# A nanobody against a DUF2288 protein, swap by swap

A histidine on a helix, flanked by proline, tyrosine and tryptophan, is the landmark of this site on a DUF2288 domain-containing protein from Verrucomicrobiae. A second helix and neighboring loops and strands complete the surface.

Target sequence: MSEPSPNIHSSSNSDPMFYGVLGDDQTTSLEKLEKYTGIVEWSYLKPHYKNEALIFVDLSLSITEVGEALANDDADKVSLWRSTGDIITPSAPHASYWEESQTKFKALVVSPFVLIQPIQSK

Starting nanobody: QVQLVESGGGMVQPGGSLRLSCAASGFTFGESIMSWVRRAPGKGPEWVSTIYDNGDDTNYADSVKGRFTISRDNAKNTLYLQMNSLKPEDTALYYCAARDIMRATLHWGQGTQVTVSS

Predicted starting complex, target first:
């Protein structure tokens, strides 16, 4: 069991020690990932689709929770989610549909991947 | 209007078999990823199996692998779960779920009860 890490990875991204304390602090990692979550249209994501970098995250999951698992290299969680269909690599029919609809997505970059979760318009 | 209606549940002795069906309407079944999820008494939902829209890509929870087979008939808009070598631990309410990634929808049926006991 890791020590309790109440040491808040600094809320300031200018802190030079910020990266040195990101280790096992799951809470700070989640807060950082939420800051990097944005809303984009499919046109922004299309190059990442072509580079096979997209991961679709089902609406039943938190995009930041999936992002944290990827950032921590949690292969067991990722493998399970791929098996259940909760995360998916988009295919050509998905891309064609989203290109025509210009669907908007919540997106989170966890290099080299871009996690996406559609925003329902209605 | 989206509907998912499960059937085929019932009571069976350990070692027995059942075939569940899920009849779908109101959405494009052939573009949907279909799953079976079960809820045992007093427990949360447990994923059982997923079949992708092409019908050939299937996955199973370790607890059912080798005993259960998921399949679909896109012409009939129907999802199936063949359950063999049933155990008391398989007793649960079994739901089908439909994911349409393109349209960002997730729909659930109301479930069919499977009870495995002597």
């Amino acid at each position: 069991m890791s020590e309790p890490s109440p040491n808040i990875h600094s809320s300031s991204n200018s802190d030079p020690m910020f990266y040195g304390v990101l280790g096992d602090d799951q809470t700070t990692s989640l807060e950082k990932l939420e800051k990097y979550t944005g809303i984009v249209e499919w046109s922004y994501l299309k190059p990442h689709y072509k580079n096979e970098a997209l991961i679709f995250v089902d609406l039943s999951l938190s995009i930041t929770e999936v992002g944290e698992a990827l950032a921590n290299d949690d292969a067991d969680k990722v493998s399970l989610w791929r098996s259940t269909g909760d995360i998916i690599t988009p295919s050509a029919p998905h891309a064609s549909y989203w290109e025509e609809s210009q669907t908007k997505f919540k997106a989170l970059v966890v290099s080299p991947f871009v996690l996406i979760q559609p925003i329902q318009s209605k | 209007q989206v509907q998912l209606v499960e059937s085929g549940g019932g009571m069976v002795q350990p070692g027995g078999s059942l075939r569940l069906s899920c009849a779908a309407s109101g959405f494009t079944f052939g573009e949907s990823i279909m799953s079976w999820v079960r809820r045992a008494p007093g427990k949360g939902p447990e994923w059982v199996s997923t079949i992708y829209d092409n019908g050939d890509d299937t996955n199973y929870a370790d607890s059912v692998k080798g005993r259960f087979t998921i399949s679909r008939d896109n012409a009939k808009n129907t999802l199936y779960l063949q359950m063999n070598s049933l155990k008391p631990e398989d007793t649960a309410l079994y739901y089908c779920a439909a994911r349409d990634i393109m349209r960002a929808t997730l729909h659930w049926g109301q479930g069919t009860q499977v009870t495995v006991s002597s």

All structures and binding effects described here come from a predictive model, and none was measured in a laboratory. Each mutant carries swaps in the nanobody and is compared with the template, the best design up to that point.

## CDR3 and the surface beneath it

What does L106K do, at a CDR3 position where leucine has no lasting contact with the target?

Prediction: Predicted affinity increases greatly, and this mutant becomes the template. K106 forms a salt bridge with target D58, so the gain probably comes from placing a positive charge within reach of that acid.

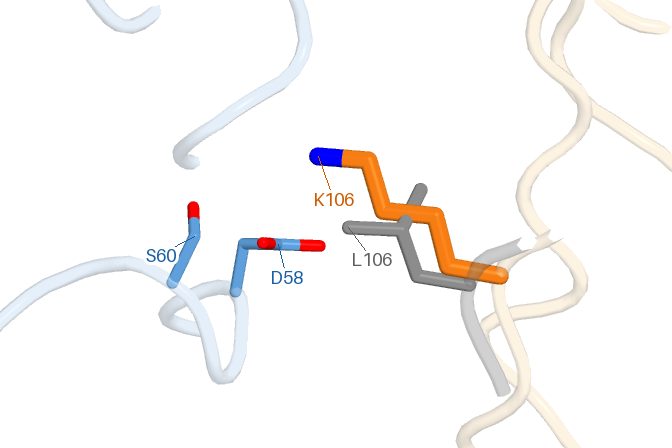
L106K is shown near target D58 and S60, with the old side chain gray, the new one orange and target residues blue. These views use one predicted model apiece and draw its polar contacts as dashes; some don't hold up in repeat predictions, and the text doesn't count them.

The binder's I101 rests against target F56, I88 and H94, and its R103 against Y97. How does I101H/R103I fare?

Prediction: By the model, it is far less likely to bind. No reliable placement on the target emerges. Histidine may be too polar for the patch under position 101, though either swap could be responsible.

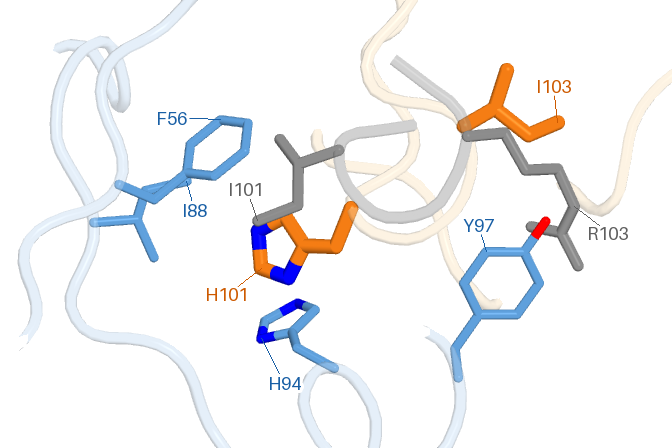
I101H/R103I is overlaid on the template's pose, with target F56, I88, H94 and Y97.

What if I101E alone replaces the isoleucine touching target F56, I88 and H94?

Prediction: Predicted binding is much weaker. The model cannot settle on a complex, plausibly because burying a carboxylate among mostly nonpolar side chains strips away its water with little compensation.

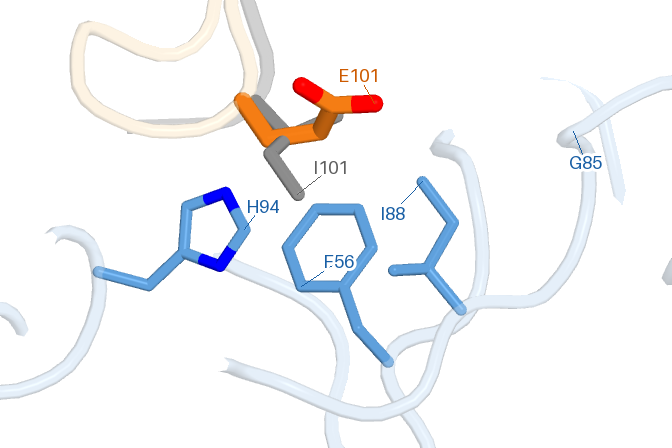
I101E is overlaid on the template's pose, with target F56, G85, I88 and H94.

The binder's M102 lies against target P93, H94 and Y97, and its backbone hydrogen bonds to W98. What follows from M102K/R103K, which also changes the arginine on Y97?

Prediction: The predicted effect is strongly negative, and the binding position becomes uncertain. R103K preserves charge, so the new charge at 102 is the likelier cause, but this pair does not separate them.

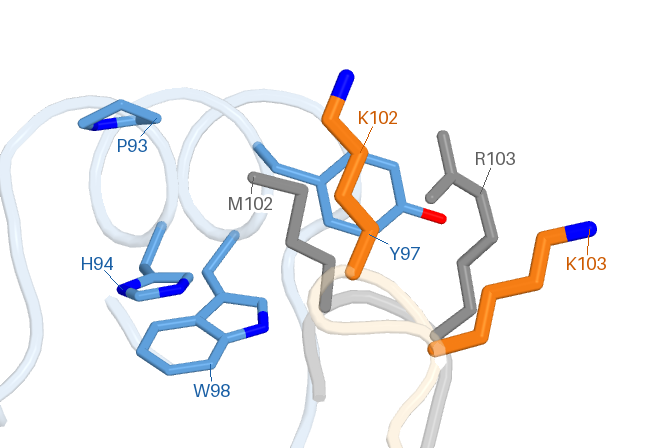
M102K/R103K is superimposed on the template's pose beside target P93, H94, Y97 and W98.

M102Q/A104T changes that same helix-facing methionine and the alanine touching target P118. What is the result?

Prediction: Predicted affinity decreases sharply, with no dependable complex to inspect. Added polarity at 102 or branching at 104 could each disturb the fit.

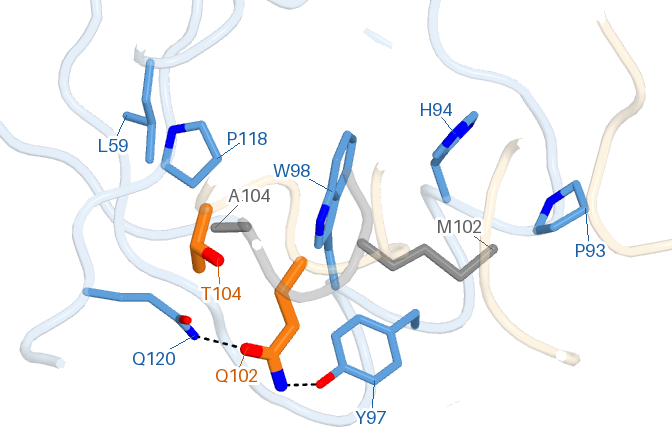
M102Q/A104T appears with target L59, P93, H94, Y97, W98, P118 and Q120.

How does M102F compare with the methionine that contacts target P93, H94, Y97 and W98?

Prediction: The swap is predicted to be very harmful. Phenylalanine keeps those contacts, but elsewhere binder Y52 leaves target I88 and binder K106 loses its bridge to D58. The rigid ring may fit only by shifting the whole nanobody.

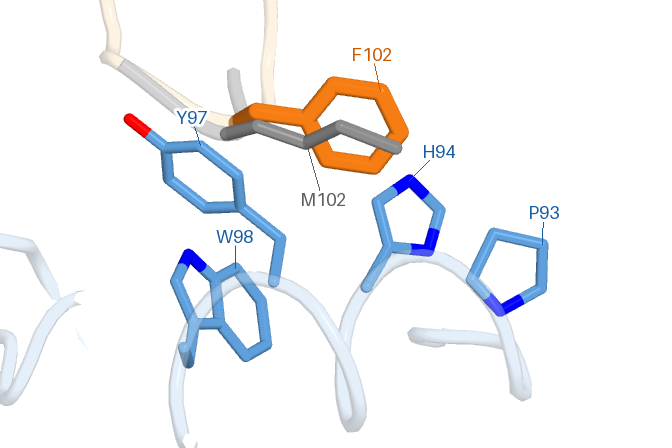
M102F appears with target P93, H94, Y97 and W98.

What happens when A104L enlarges the small side chain resting on target P118?

Prediction: The mutant is much less likely to bind, by the model, and has no convincing pose. There may be too little room here for leucine.

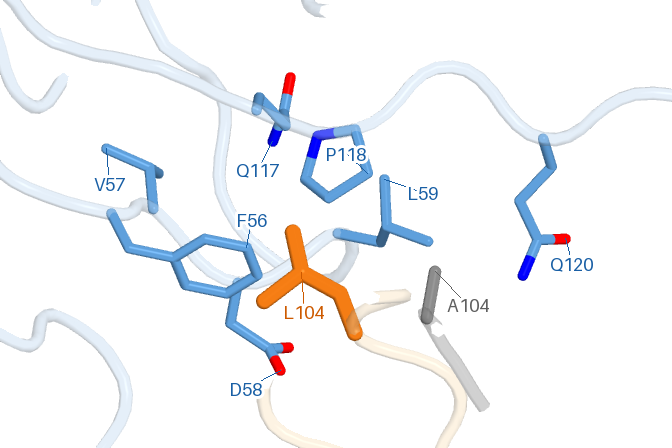
A104L is overlaid on the template's pose, with target residues including F56, L59, P118 and Q120.

## Contacts along the two helices

In CDR2, N59 touches target S83 and hydrogen bonds to its backbone. What does N59Q change?

Prediction: Predicted binding becomes far weaker, and the nanobody's placement is unresolved. Glutamine carries the same amide one carbon farther out, which suggests that reach matters for this hydrogen bond.

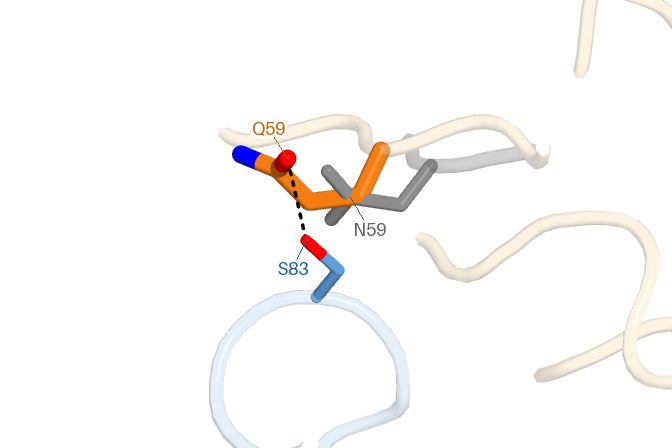
N59Q is shown beside target S83.

What about M102L, another hydrophobic replacement for the methionine on target P93, H94 and Y97?

Prediction: There is a large decrease in predicted affinity, and no trustworthy pose. Together with the phenylalanine result, this implies that hydrophobicity is insufficient. The helix seems to suit methionine's slender, flexible chain.

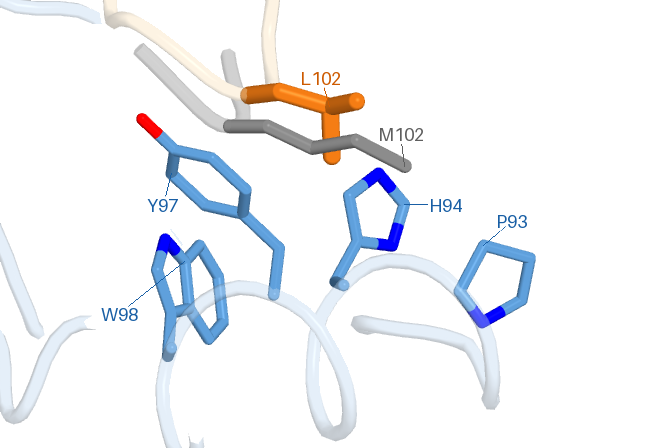
M102L is shown with target P93, H94, Y97 and W98.

The binder's R103 leans on target Y97. Where does R103N lead?

Prediction: Its predicted effect is strongly negative. The model finds no clear binding arrangement, perhaps because asparagine is too short and polar to lie along the tyrosine ring.

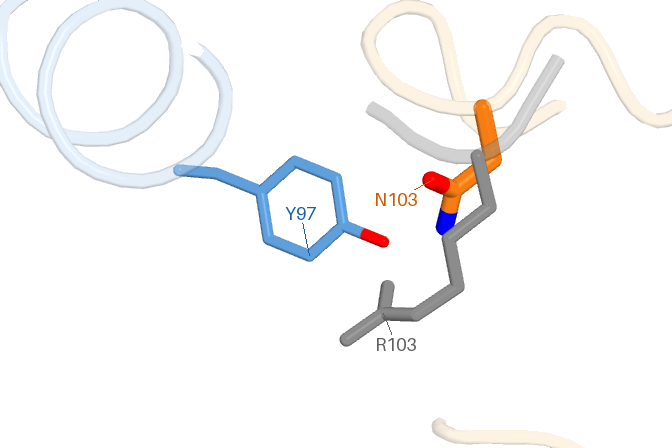
R103N is superimposed on the template's pose beside target Y97.

## Around the target's aspartates

What does K106E do to a binder whose lysine pairs with target D58?

Prediction: Charge reversal is predicted to be very harmful. E106 puts a negative charge close to D58, and repulsion in place of attraction is the likely explanation. This agrees with the earlier preference for lysine over leucine.

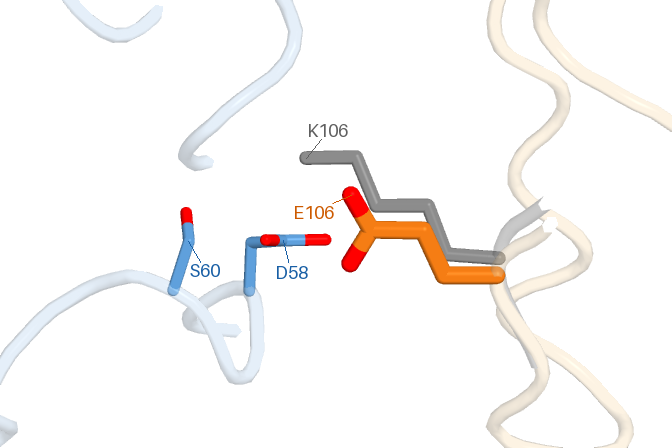
K106E appears near target D58 and S60.

The binder's R99 forms salt bridges with target D58 and D86 and a hydrogen bond to the T84 backbone. How does R99N/M102F fare, with the methionine on the H94 helix also replaced?

Prediction: Predicted binding is much weaker, and the complex is poorly defined. M102F is already unfavorable alone, so the cost of removing arginine's charge cannot be read from this mutant.

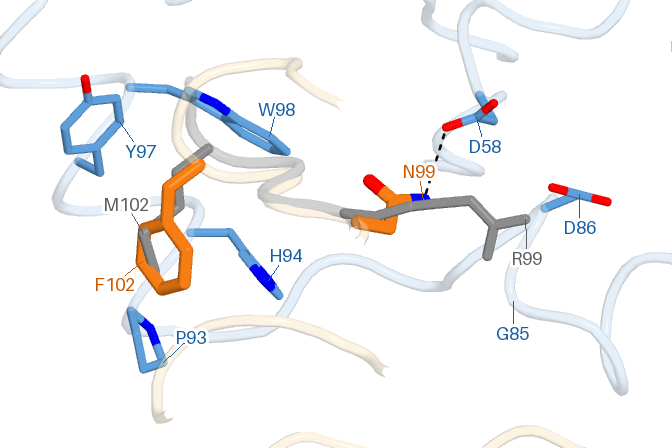
R99N/M102F appears with target D58, G85, D86, P93, H94, Y97 and W98.

## The target's I88 loop and its neighbors

In CDR2, Y52 sits against target I88. What comes of removing its hydroxyl with Y52F?

Prediction: The swap is predicted to be helpful and joins L106K in the template. F52 now lies against target G85. Without a hydroxyl that needs water or a polar partner, the ring may settle more easily onto the backbone that glycine leaves exposed.

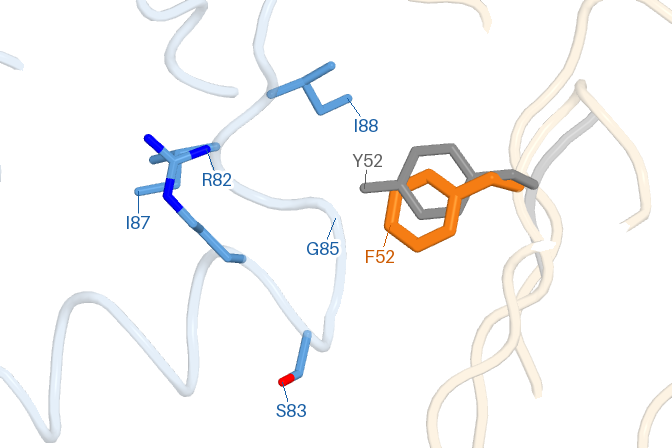
Y52F is shown with target R82, S83, G85, I87 and I88.

The binder's D53 only grazes target H94, while its M102 contacts P93, H94, Y97 and W98. What does D53S/M102I bring?

Prediction: By the model, this mutant is far less likely to bind. S53 makes no consistent contact, and I102 keeps target H94 and Y97 but loses P93 and the backbone bond to W98. Branching at 102 is a plausible cause, although D53S may contribute.

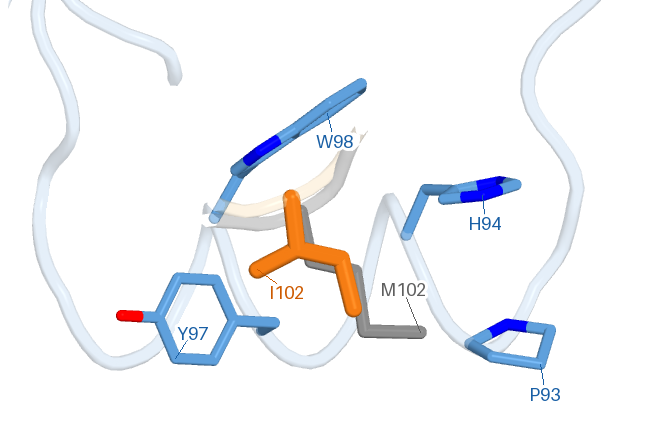
The M102I swap is shown with target P93, H94, Y97 and W98.

In this template, R99 bridges target D58 and D86 and hydrogen bonds to the backbones of T84 and G85. What is the effect of R99Q?

Prediction: Predicted affinity decreases. Q99 makes only a hydrogen bond to target D58. Binder K106 gains a bridge to target D86, and binder I101 reaches W98, but these apparently cannot replace a charged group that ties both acids to the nearby backbone.

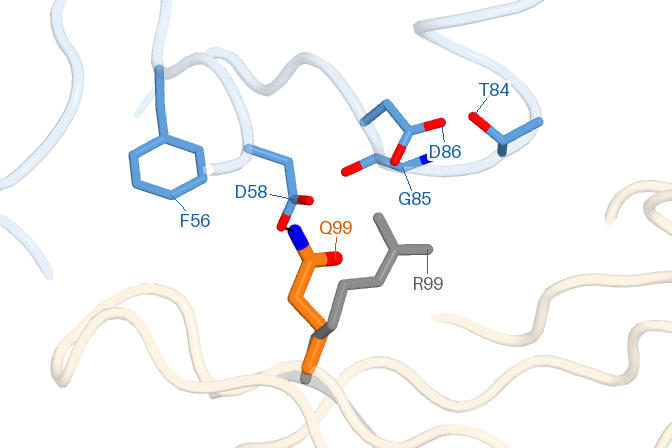
R99Q appears with target F56, D58, T84, G85 and D86.

I33V/D53F shortens the CDR1 residue on target I88 and replaces the aspartate at the edge of target H94. How does it compare?

Prediction: Predicted binding is stronger, and both swaps enter the template. V33 still touches target I88, while F53 spreads across I88, S91 and H94. Binder E31 now meets target P93 and bonds through its backbone to H94, and binder R99 presses against D86. The added aromatic surface may explain the gain, but neither swap is tested alone.

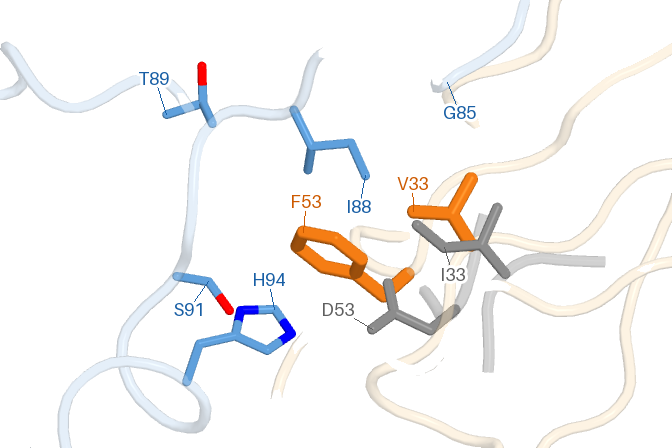
I33V/D53F appears with target G85, I88, T89, S91 and H94.

The binder's N59 bonds to the backbone of target S83, and its R103 touches Y97 while making a backbone hydrogen bond to Q120. What happens with N59I/R103L?

Prediction: The predicted effect is negative, so the template stays. L103 retains both contacts, whereas I59 touches S83 without the hydrogen bond. Binder T50 trades its hold on target T84 for a bond to the S83 backbone, and binder F52 leaves G85. These shifts point toward N59I without isolating it.

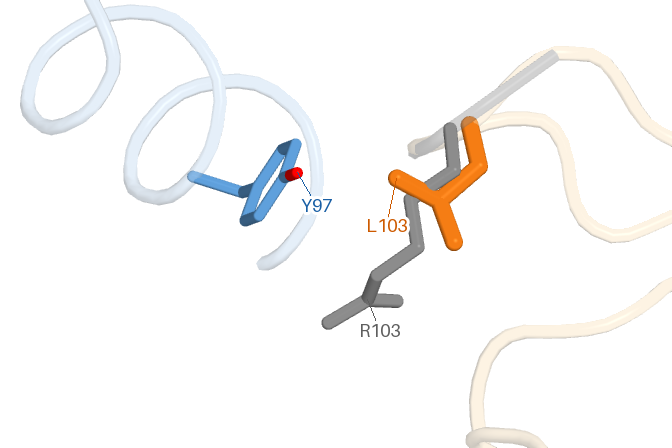
The R103L swap is shown beside target Y97.

## The whole interface

The best design overall is I33V/Y52F/D53F/L106K. Its predicted binding is far stronger than that of the starting nanobody, and its interface is modelled with confidence.

Final sequence: QVQLVESGGGMVQPGGSLRLSCAASGFTFGESVMSWVRRAPGKGPEWVSTIFFNGDDTNYADSVKGRFTISRDNAKNTLYLQMNSLKPEDTALYYCAARDIMRATKHWGQGTQVTVSS

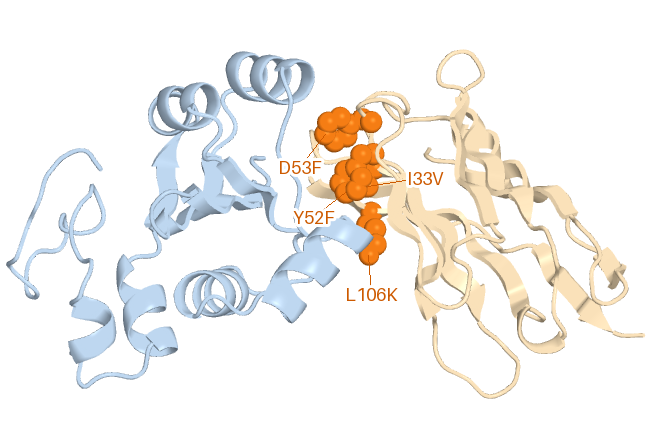
The final complex shows the target in pale blue and the binder in pale orange, with side chains that differ from the start as orange spheres.

In CDR3, the predictions favor nonpolar I101 on target F56, I88 and H94, and flexible M102 along the helix. They also favor arginine at 103 against target Y97 and a small alanine at 104 beside L59 and P118. Positive charge is preferred near the target's acids: binder R99 pairs with D58 and D86, and lysine is the best residue tried at 106, although its salt bridge is not among the final design's steady contacts.

Outside CDR3, the predictions favor phenylalanine at 52 over target G85 and I88, and the V33 and F53 pair around I88. Binder W47, T50 and N59 hold target S83 and T84, with asparagine apparently the best length at 59.

The changes to avoid, by the model, are an acid at 101 or 106, a neutral amide at 99, a ring or branch at 102, a short polar residue at 103, and bulk at 104.